Engineer: The target is an AraC family transcriptional regulator from Vibrio sp. EA2.

Target sequence: SLTTVEMALPYPTDKRLIQICHLLQDQPASRQSIDEWGKRVGLTGRSVSRLFMNQTGMTFQKWRQRVRLLHALSLLLKPEPIAQVAYQCGYDSLSAFNQAFKLQFGCTASQLPLTLMQL

Starting binder: MEKLKKLKRELLEAAKDNPTLRDFINIMADIAAKEYKVANEEEQEYILKIVGSLLGLQIARARQ

The two are predicted to dock like this:
């Protein structure tokens, strides 16, 4: 059976990693690699990955994906094309977005009643 | 804002004592509230519909 969706964003304690977390939340569509984020705070990507997992219990990749999908939920409250929502969340294609969304929420975004049917 | 608060209450009652689901309901309600306060009546009904559909699905899936 399916489990309940978990959307918590556990924060690290290291100030450098907290800075990265804030930047990710400010720029959910950013395509910067873990190495590039690490350089901003004086860490290698490998160090970011290790410290992030140790301090949050979650991989950097999963944490970033959760940020992107939380942003998607906010965007879906407006009647915008789903492809535009996908690009605003940093996905290269609608297909990639739908796959990630379905993995997280158990349905695709297009299964939601996204039209303003009112005339 | 009363309709959104009522929906949140109903969803929390349906989630019973499932802490993960209650947490998600609170997160989604916070996201929705920000958009709801700047929305017109038509947009508010749209927000309620999306929130209700998504969270209703999550409650149903949690009971499987």
């Amino acid at each position: 059976s399916l489990t309940t969706v978990e959307m918590a964003l556990p924060y690290p304690t290291d100030k450098r990693l907290i800075q990265i977390c804030h930047l990710l939340q400010d720029q959910p569509a950013s395509r910067q690699s873990i190495d590039e984020w690490g350089k901003r705070v004086g860490l290698t990507g490998r160090s970011v990955s290790r410290l992030f997992m140790n301090q949050t219990g979650m991989t950097f990749q999963k944490w970033r994906q959760r940020v992107r999908l939380l942003h998607a939920l906010s965007l879906l409250l407006k009647p915008e094309p789903i492809a535009q929502v996908a690009y605003q969340c940093g996905y290269d294609s609608l297909s990639a977005f739908n796959q990630a969304f379905k993995l997280q929420f158990g349905c695709t975004a297009s299964q939601l009643p996204l039209t303003l049917m009112q005339l | 804002m009363e309709k959104l608060k009522k929906l949140k209450r109903e969803l929390l009652e349906a989630a019973k004592d499932n802490p993960t689901l209650r947490d998600f309901i609170n997160i989604m309600a916070d996201i929705a509230a920000k958009e709801y306060k700047v929305a017109n009546e038509e947009e508010q009904e749209y927000i309620l519909k999306i929130v209700g559909s998504l969270l209703g699905l999550q409650i149903a899936r949690a009971r499987q």

Analyst: Every structure and every change in binding here is a computed prediction, unconfirmed by measurement.

Engineer: The first step puts serine in place of both Gly56 and Ala62 in the binder's third helix. Gly56 has no steady contact, and Ala62 grazes target Leu2. Does this at least match the starting design?

Analyst: Yes, it is predicted to surpass it, and becomes the reference. Ser56 makes no lasting contact, and Ser62 only brushes target Thr3. Binder Leu54 gains target Phe105, while binder Gln64 loses a backbone hydrogen bond to target Ser1. Neither serine's contacts explain the gain.

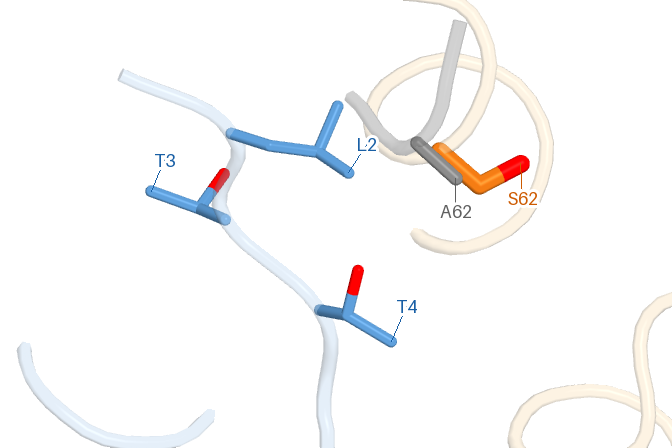
Serine in place of Ala62 near target Leu2, Thr3 and Thr4, with the old side chain gray, the new one orange and target residues blue. Throughout, dashed lines are the polar contacts of just the one model drawn; the text follows the consensus of the predictions, so the two can differ.

Engineer: Next is tyrosine in place of binder Ile47, which rests against target Leu77. Is my colleague right that it binds more poorly?

Analyst: Yes, it is predicted to be far worse, with no reliable docking arrangement. A large ring probably fits badly where the compact isoleucine meets the target.

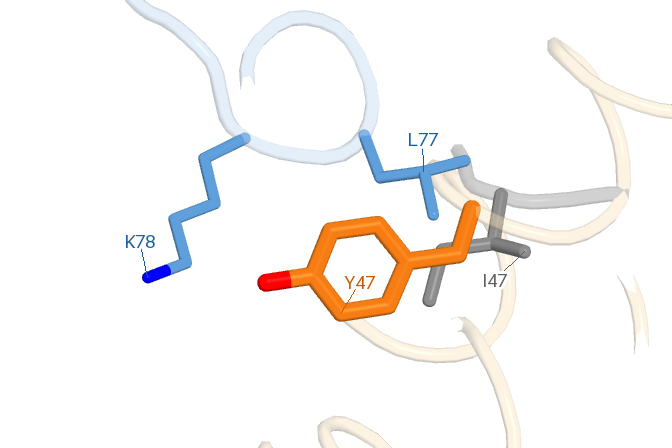
Tyrosine in place of Ile47, with target Leu77 and Lys78.

Engineer: Now the binder takes glutamine in place of Leu54, valine in place of Gln58 and asparagine in place of Gln64. Leu54 touches target Phe105 and Leu112. Gln58 touches target Val5 and Phe105, hydrogen bonding to the latter's backbone. Gln64 has no steady partner. Should this bind worse?

Analyst: Yes, far worse in the prediction, and its placement is uncertain. Burying a polar amide among hydrophobic residues at 54 could be costly, but the replacements cannot be separated.

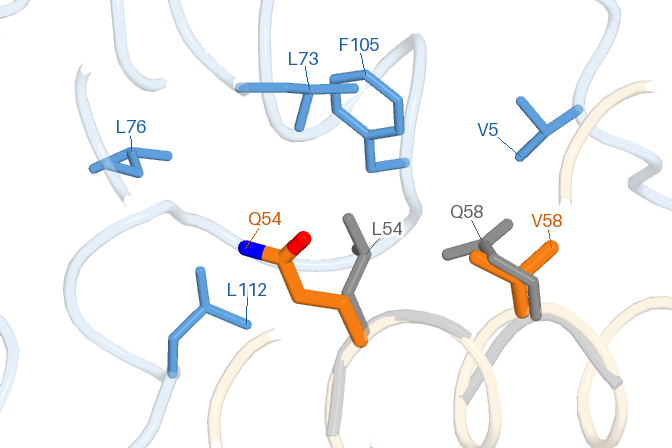
Valine in place of Gln58 and glutamine in place of Leu54, overlaid on the earlier pose, with target Val5, Phe105 and Leu112.

Engineer: Take alanine in place of binder Glu35, leucine in place of Ile47 and methionine in place of Gln58. Glu35 touches target Leu77 and forms a salt bridge with target Lys78; the others sit as before. Does this strengthen binding?

Analyst: No, predicted binding is much weaker, and no trustworthy pose emerges. Alanine cannot keep the salt bridge, methionine lacks the hydrogen-bonding amide, and leucine branches differently from isoleucine. Any of these might matter.

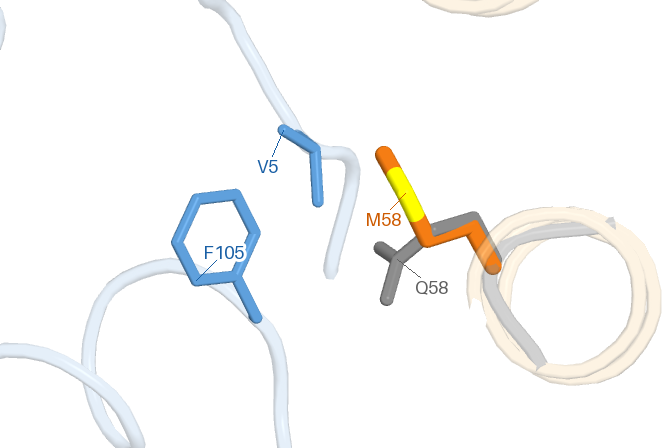
Methionine in place of Gln58, overlaid on the earlier pose, with target Val5 and Phe105.

Engineer: For my report, what is the expected effect of phenylalanine in place of binder Leu54, which contacts target Phe105 and Leu112?

Analyst: It is expected to enhance binding, and becomes the reference. The ring keeps those partners and also reaches target Leu73 and Phe101, probably filling this hydrophobic pocket more completely. Binder Arg61 gains target Phe105, though binder Met28, Lys49 and Ile50 lose some packing.

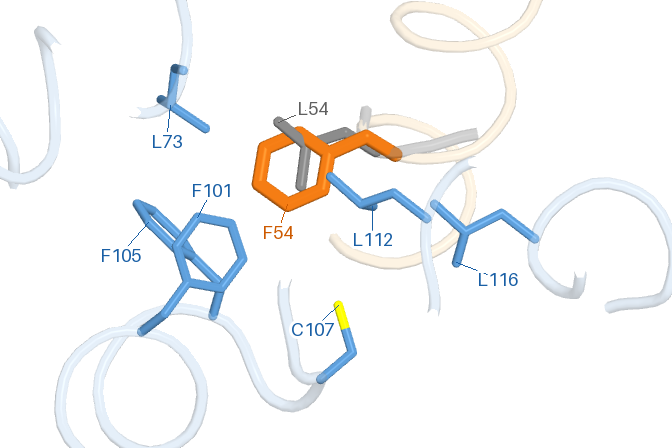
Phenylalanine in place of Leu54, with target Leu73, Phe101, Phe105 and Leu112.

Engineer: Identify the impact of histidine in place of binder Asn18 and glutamine in place of Tyr46. Asn18, in a loop, grazes target Thr4, while Tyr46 lies against target Leu77, Lys78 and Pro79.

Analyst: Predicted binding strength decreases. His18 finds no steady partner, Gln46 meets target Met117 instead, and binder Ile47 loses target Leu77. Losing the ring's broad cover at this helix end is a plausible cause, though not an isolated one.

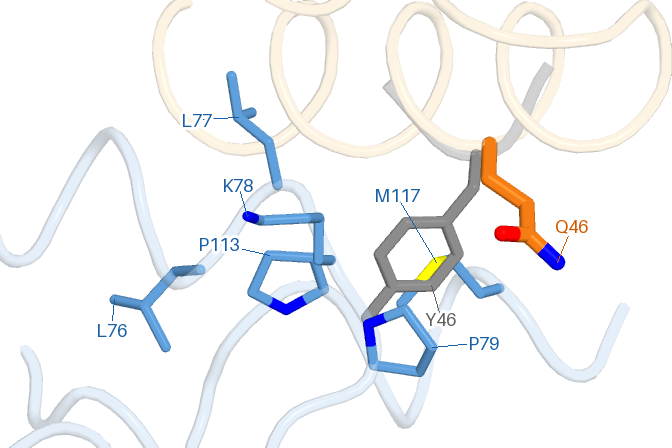
Glutamine in place of Tyr46, with target Leu77, Lys78, Pro79 and Met117.

Engineer: Consider histidine in place of binder Ala32 and leucine in place of Arg63. The old residues only skim target Leu77 and Ser1, respectively. Does this at least equal the reference?

Analyst: No, it is predicted to fall far short, without a dependable pose. Such light contacts explain little, though position 32 may lack room for a larger side chain.

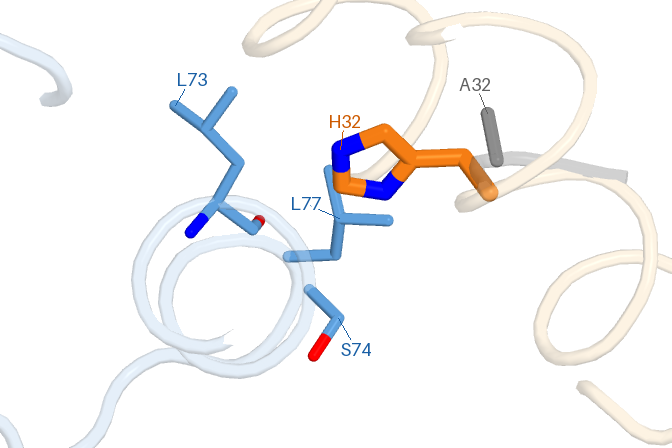
Histidine in place of Ala32, overlaid on the earlier pose, with target Leu73, Ser74 and Leu77.

Engineer: This step has serine in place of binder Thr20, phenylalanine in place of Leu57 and leucine in place of Gln58. Thr20 touches target Thr4 and Glu6, Leu57 touches target Cys107, and Gln58 has its backbone hydrogen bond to target Phe105. My colleague expects poorer binding. Is that so?

Analyst: No, predicted binding is comparable, and the reference stays. Ser20 hydrogen bonds to target Glu6 and the Val5 backbone, and Phe57 adds target Gly106. Leu58 still touches target Phe105 but gives up Val5 and the hydrogen bond. Gains may offset losses, and that bond appears dispensable in this combination.

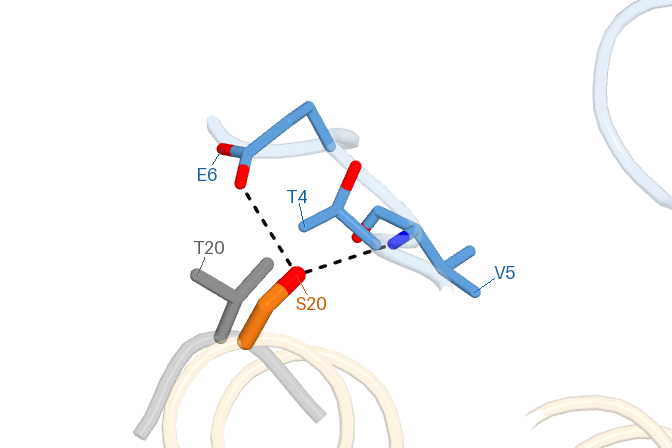
Serine in place of Thr20, with target Thr4, Val5 and Glu6.

Engineer: Then come alanine in place of binder Ile31, arginine in place of Tyr46 and methionine in place of Ile47. Ile31 sits against target Leu73 and Ser74, and the other two against the Leu77 region. In deciding what to keep, should we expect worse binding?

Analyst: Yes, far worse, with no convincing modelled pose. Alanine removes hydrophobic bulk, and arginine may bring positive charge near target Lys78. Individual blame is unclear.

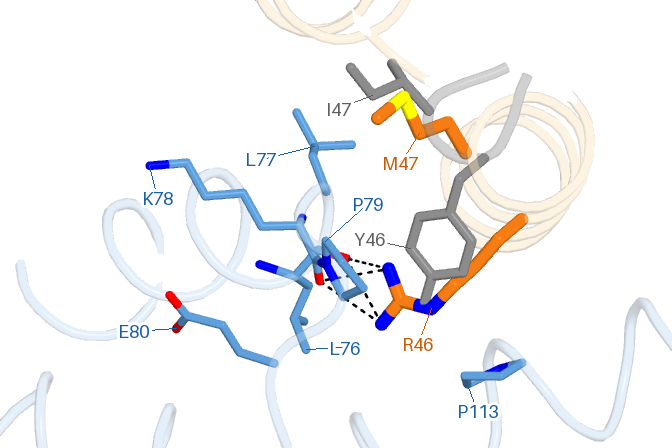
Arginine in place of Tyr46 and methionine in place of Ile47, with target Leu77, Lys78 and Pro79.

Engineer: Does valine in place of binder Ile50, another neighbor of target Leu77, strengthen binding?

Analyst: No, predicted binding gets weaker. Valine still touches target Leu77, so the partner alone doesn't explain it. With one carbon fewer, it probably packs less snugly.

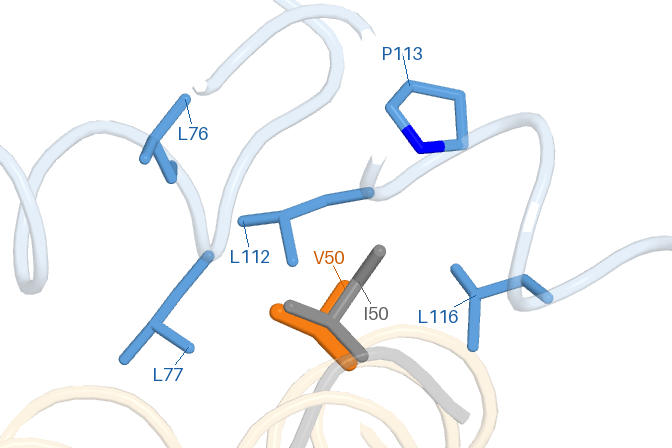
Valine in place of Ile50, with target Leu76, Leu77 and Leu112.

Engineer: Briefly, what should methionine in place of binder Phe54 do? The ring sits among target Leu73, Phe101, Phe105 and Leu112.

Analyst: It is expected to diminish binding greatly. Methionine reaches the same residues, but the pose shifts: binder Thr20 loses target Thr4 and Glu6, and binder Phe24 loses target Val5. A rigid ring may seat the whole binder better than a flexible chain does.

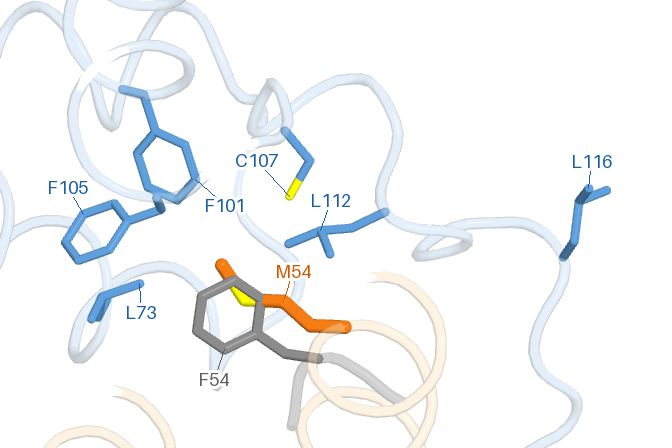
Methionine in place of Phe54, with target Leu73, Phe101, Phe105 and Leu112.

Engineer: What is the impact of arginine in place of binder Ala32, valine in place of Ile47 and alanine in place of Ser62? Ala32 skims target Leu77, Ile47 presses against it, and Ser62 brushes target Ser1 and Thr3.

Analyst: Predicted binding strength drops sharply, and the docking is unreliable. This fits the earlier losses with a larger residue at 32 or any replacement of Ile47, without telling us which matters here.

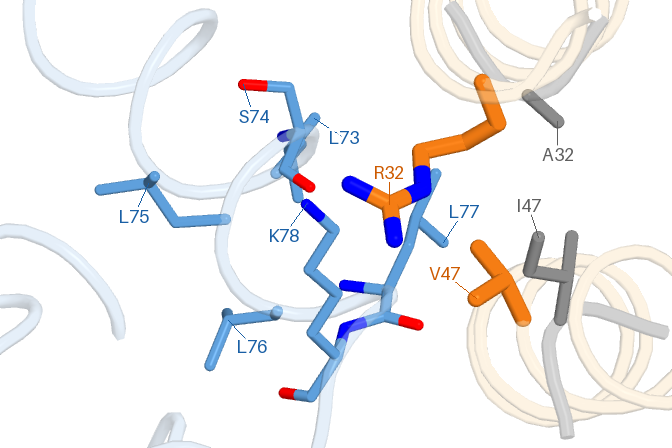
Arginine in place of Ala32 and valine in place of Ile47, overlaid on the earlier pose, with target Ser74, Leu77 and Lys78.

Engineer: Now take methionine in place of binder Ile27, glycine in place of Ser62 and phenylalanine in place of Arg63. Ile27 contacts target Met7, and the others graze the target's N-terminus. Is this at least as good as the reference?

Analyst: No, it is predicted to fall short. Met27 trades target Met7 for Leu70, Gly62 and Phe63 hold no contacts, and binder Phe54 loses target Phe101. Altered packing may contribute, as may glycine loosening the helix.

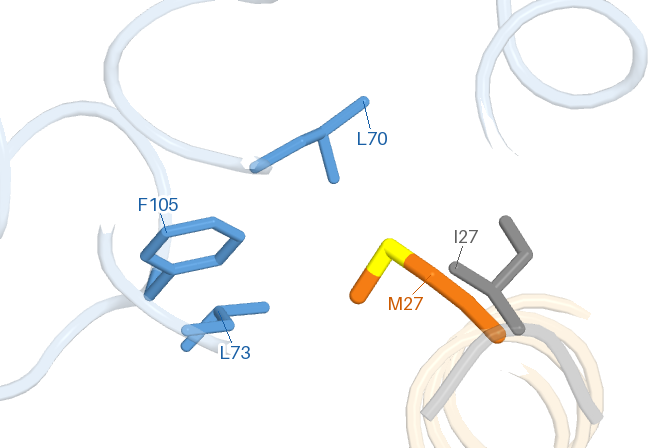
Methionine in place of Ile27, with the old binder overlaid on the new pose, near target Leu70, Leu73 and Phe105.

Engineer: Next are phenylalanine in place of binder Met28, serine in place of Ala39 and phenylalanine in place of Leu57. Met28 touches target Leu73, Leu57 touches target Cys107, and Ala39, in a loop, has no steady contact. Is my colleague right to expect poorer binding?

Analyst: No, it is predicted to bind more strongly, and becomes the reference. Phe28 spans target Leu73 and Leu77, Phe57 covers target Gly106 and Cys107, and Ser39 stays clear. Binder Phe54 adds target Cys107, while binder Ile31 loses target Leu73. The rings probably cover more hydrophobic surface, but neither earns sole credit; Phe57 also appeared in a step that only tied.

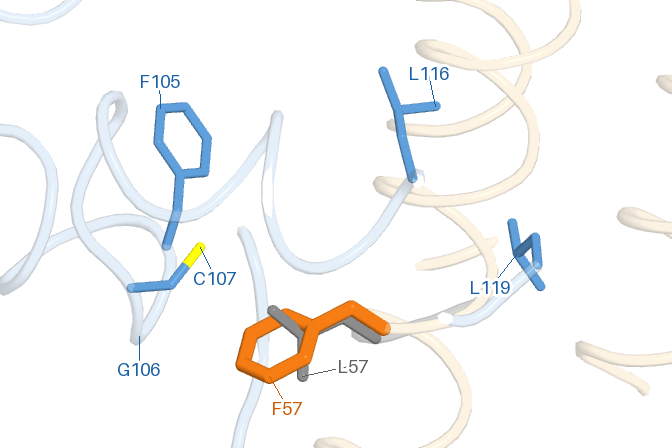
Phenylalanine in place of Leu57, with target Phe105, Gly106 and Cys107.

Engineer: Should asparagine in place of binder Glu35, with tyrosine in place of Ser62, bind worse? Glu35 pairs with target Lys78, and Ser62 skims target Ser1, Leu2 and Thr3.

Analyst: Yes, the prediction is worse than the reference. Tyr62 lies along target Thr3, Thr4 and Val5, and Asn35 keeps target Leu77, but the salt bridge is gone. That loss may outweigh the added packing.

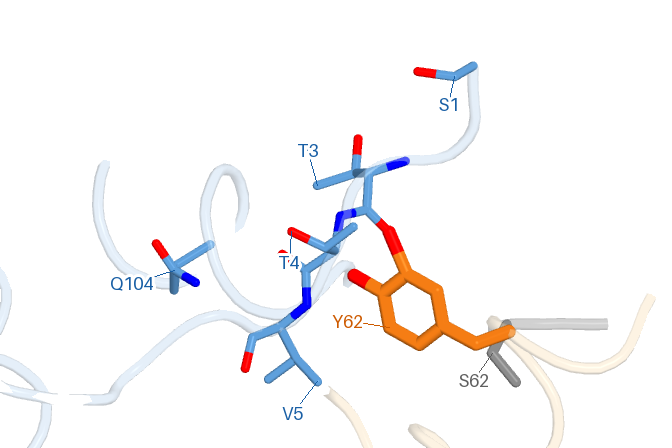
Tyrosine in place of Ser62, with target Thr3, Thr4 and Val5.

Engineer: Take glutamine in place of binder Glu35, histidine in place of Tyr46 and arginine in place of Gln58. The old residues engage target Leu77 to Pro79 and, for Gln58, target Val5 and Phe105. Does this strengthen binding?

Analyst: No, predicted binding is much weaker. Gln35 lacks the salt bridge, and His46 loses target Leu77. Arg58 hydrogen bonds to target Thr4 and the Phe105 backbone but no longer packs against Val5 or Phe105. An added hydrogen bond seems insufficient to repay these combined losses.

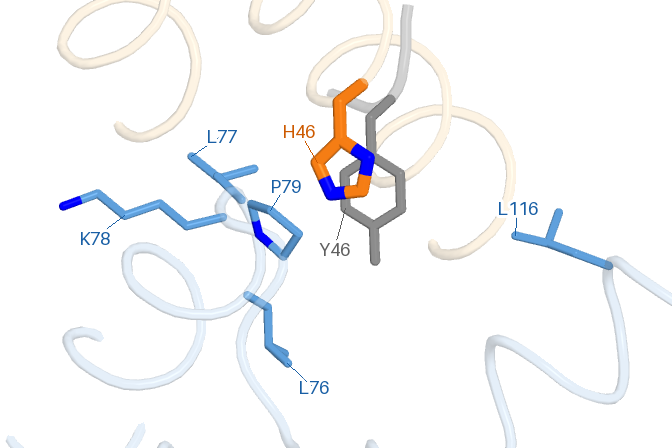
Histidine in place of Tyr46, with target Leu77, Lys78 and Pro79.

Engineer: What effect is expected from valine in place of binder Arg61, which lies against target Thr3, Phe105 and Gly106?

Analyst: It is expected to diminish binding. Val61 holds no contact, binder Gln58 loses its packing against target Phe105, and binder Phe54 loses target Cys107. Valine is probably too short to reach this edge of the site.

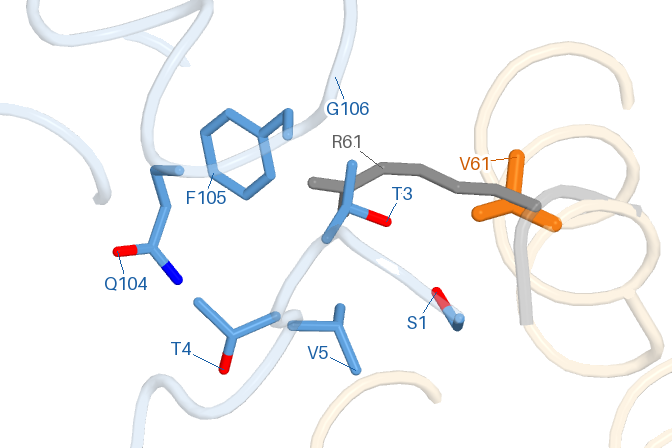
Valine in place of Arg61, with target Thr3, Phe105 and Gly106.

Engineer: Which design comes out best overall?

Analyst: The one carrying Phe28, Ser39, Phe54, Ser56, Phe57 and Ser62. It is predicted to bind far better than the start, with a confidently modelled interface.

Final binder: MEKLKKLKRELLEAAKDNPTLRDFINIFADIAAKEYKVSNEEEQEYILKIVGSFLSFQIARSRQ

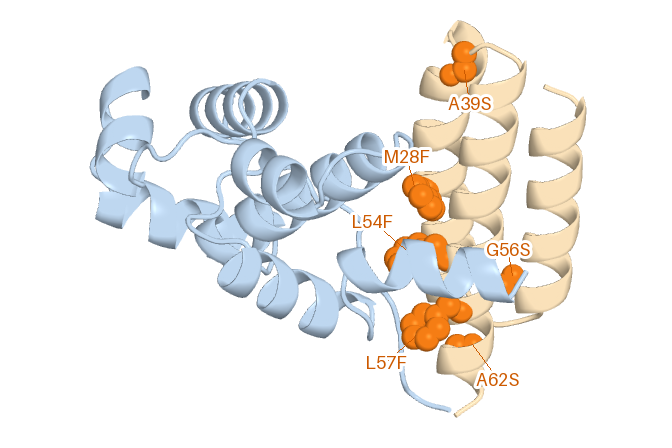
The whole final complex, with the target pale blue, the binder pale orange and side chains that differ from the start as orange spheres.

Engineer: So what does this target want from a binder?

Analyst: The predictions favor hydrophobic packing from the binder's second and third helices. The clearest preference is phenylalanine at 54, among target Leu73, Phe101, Phe105 and Leu112. Binder Phe28 and Phe57 extend that cover, though they helped only as part of a group. Binder Phe24, never replaced, and Ile27 meet target Met7.

Around target Leu77, the predictions favor isoleucine at 47 and 50 and, less certainly, tyrosine at 46, a small residue at 32 and glutamate at 35 to pair with target Lys78. Near target Phe105 and Gly106, they favor a long side chain at 61, such as arginine. They argue against methionine at 54, tyrosine at 47 and valine at 50 or 61, and every design that gave up the salt bridge fared worse.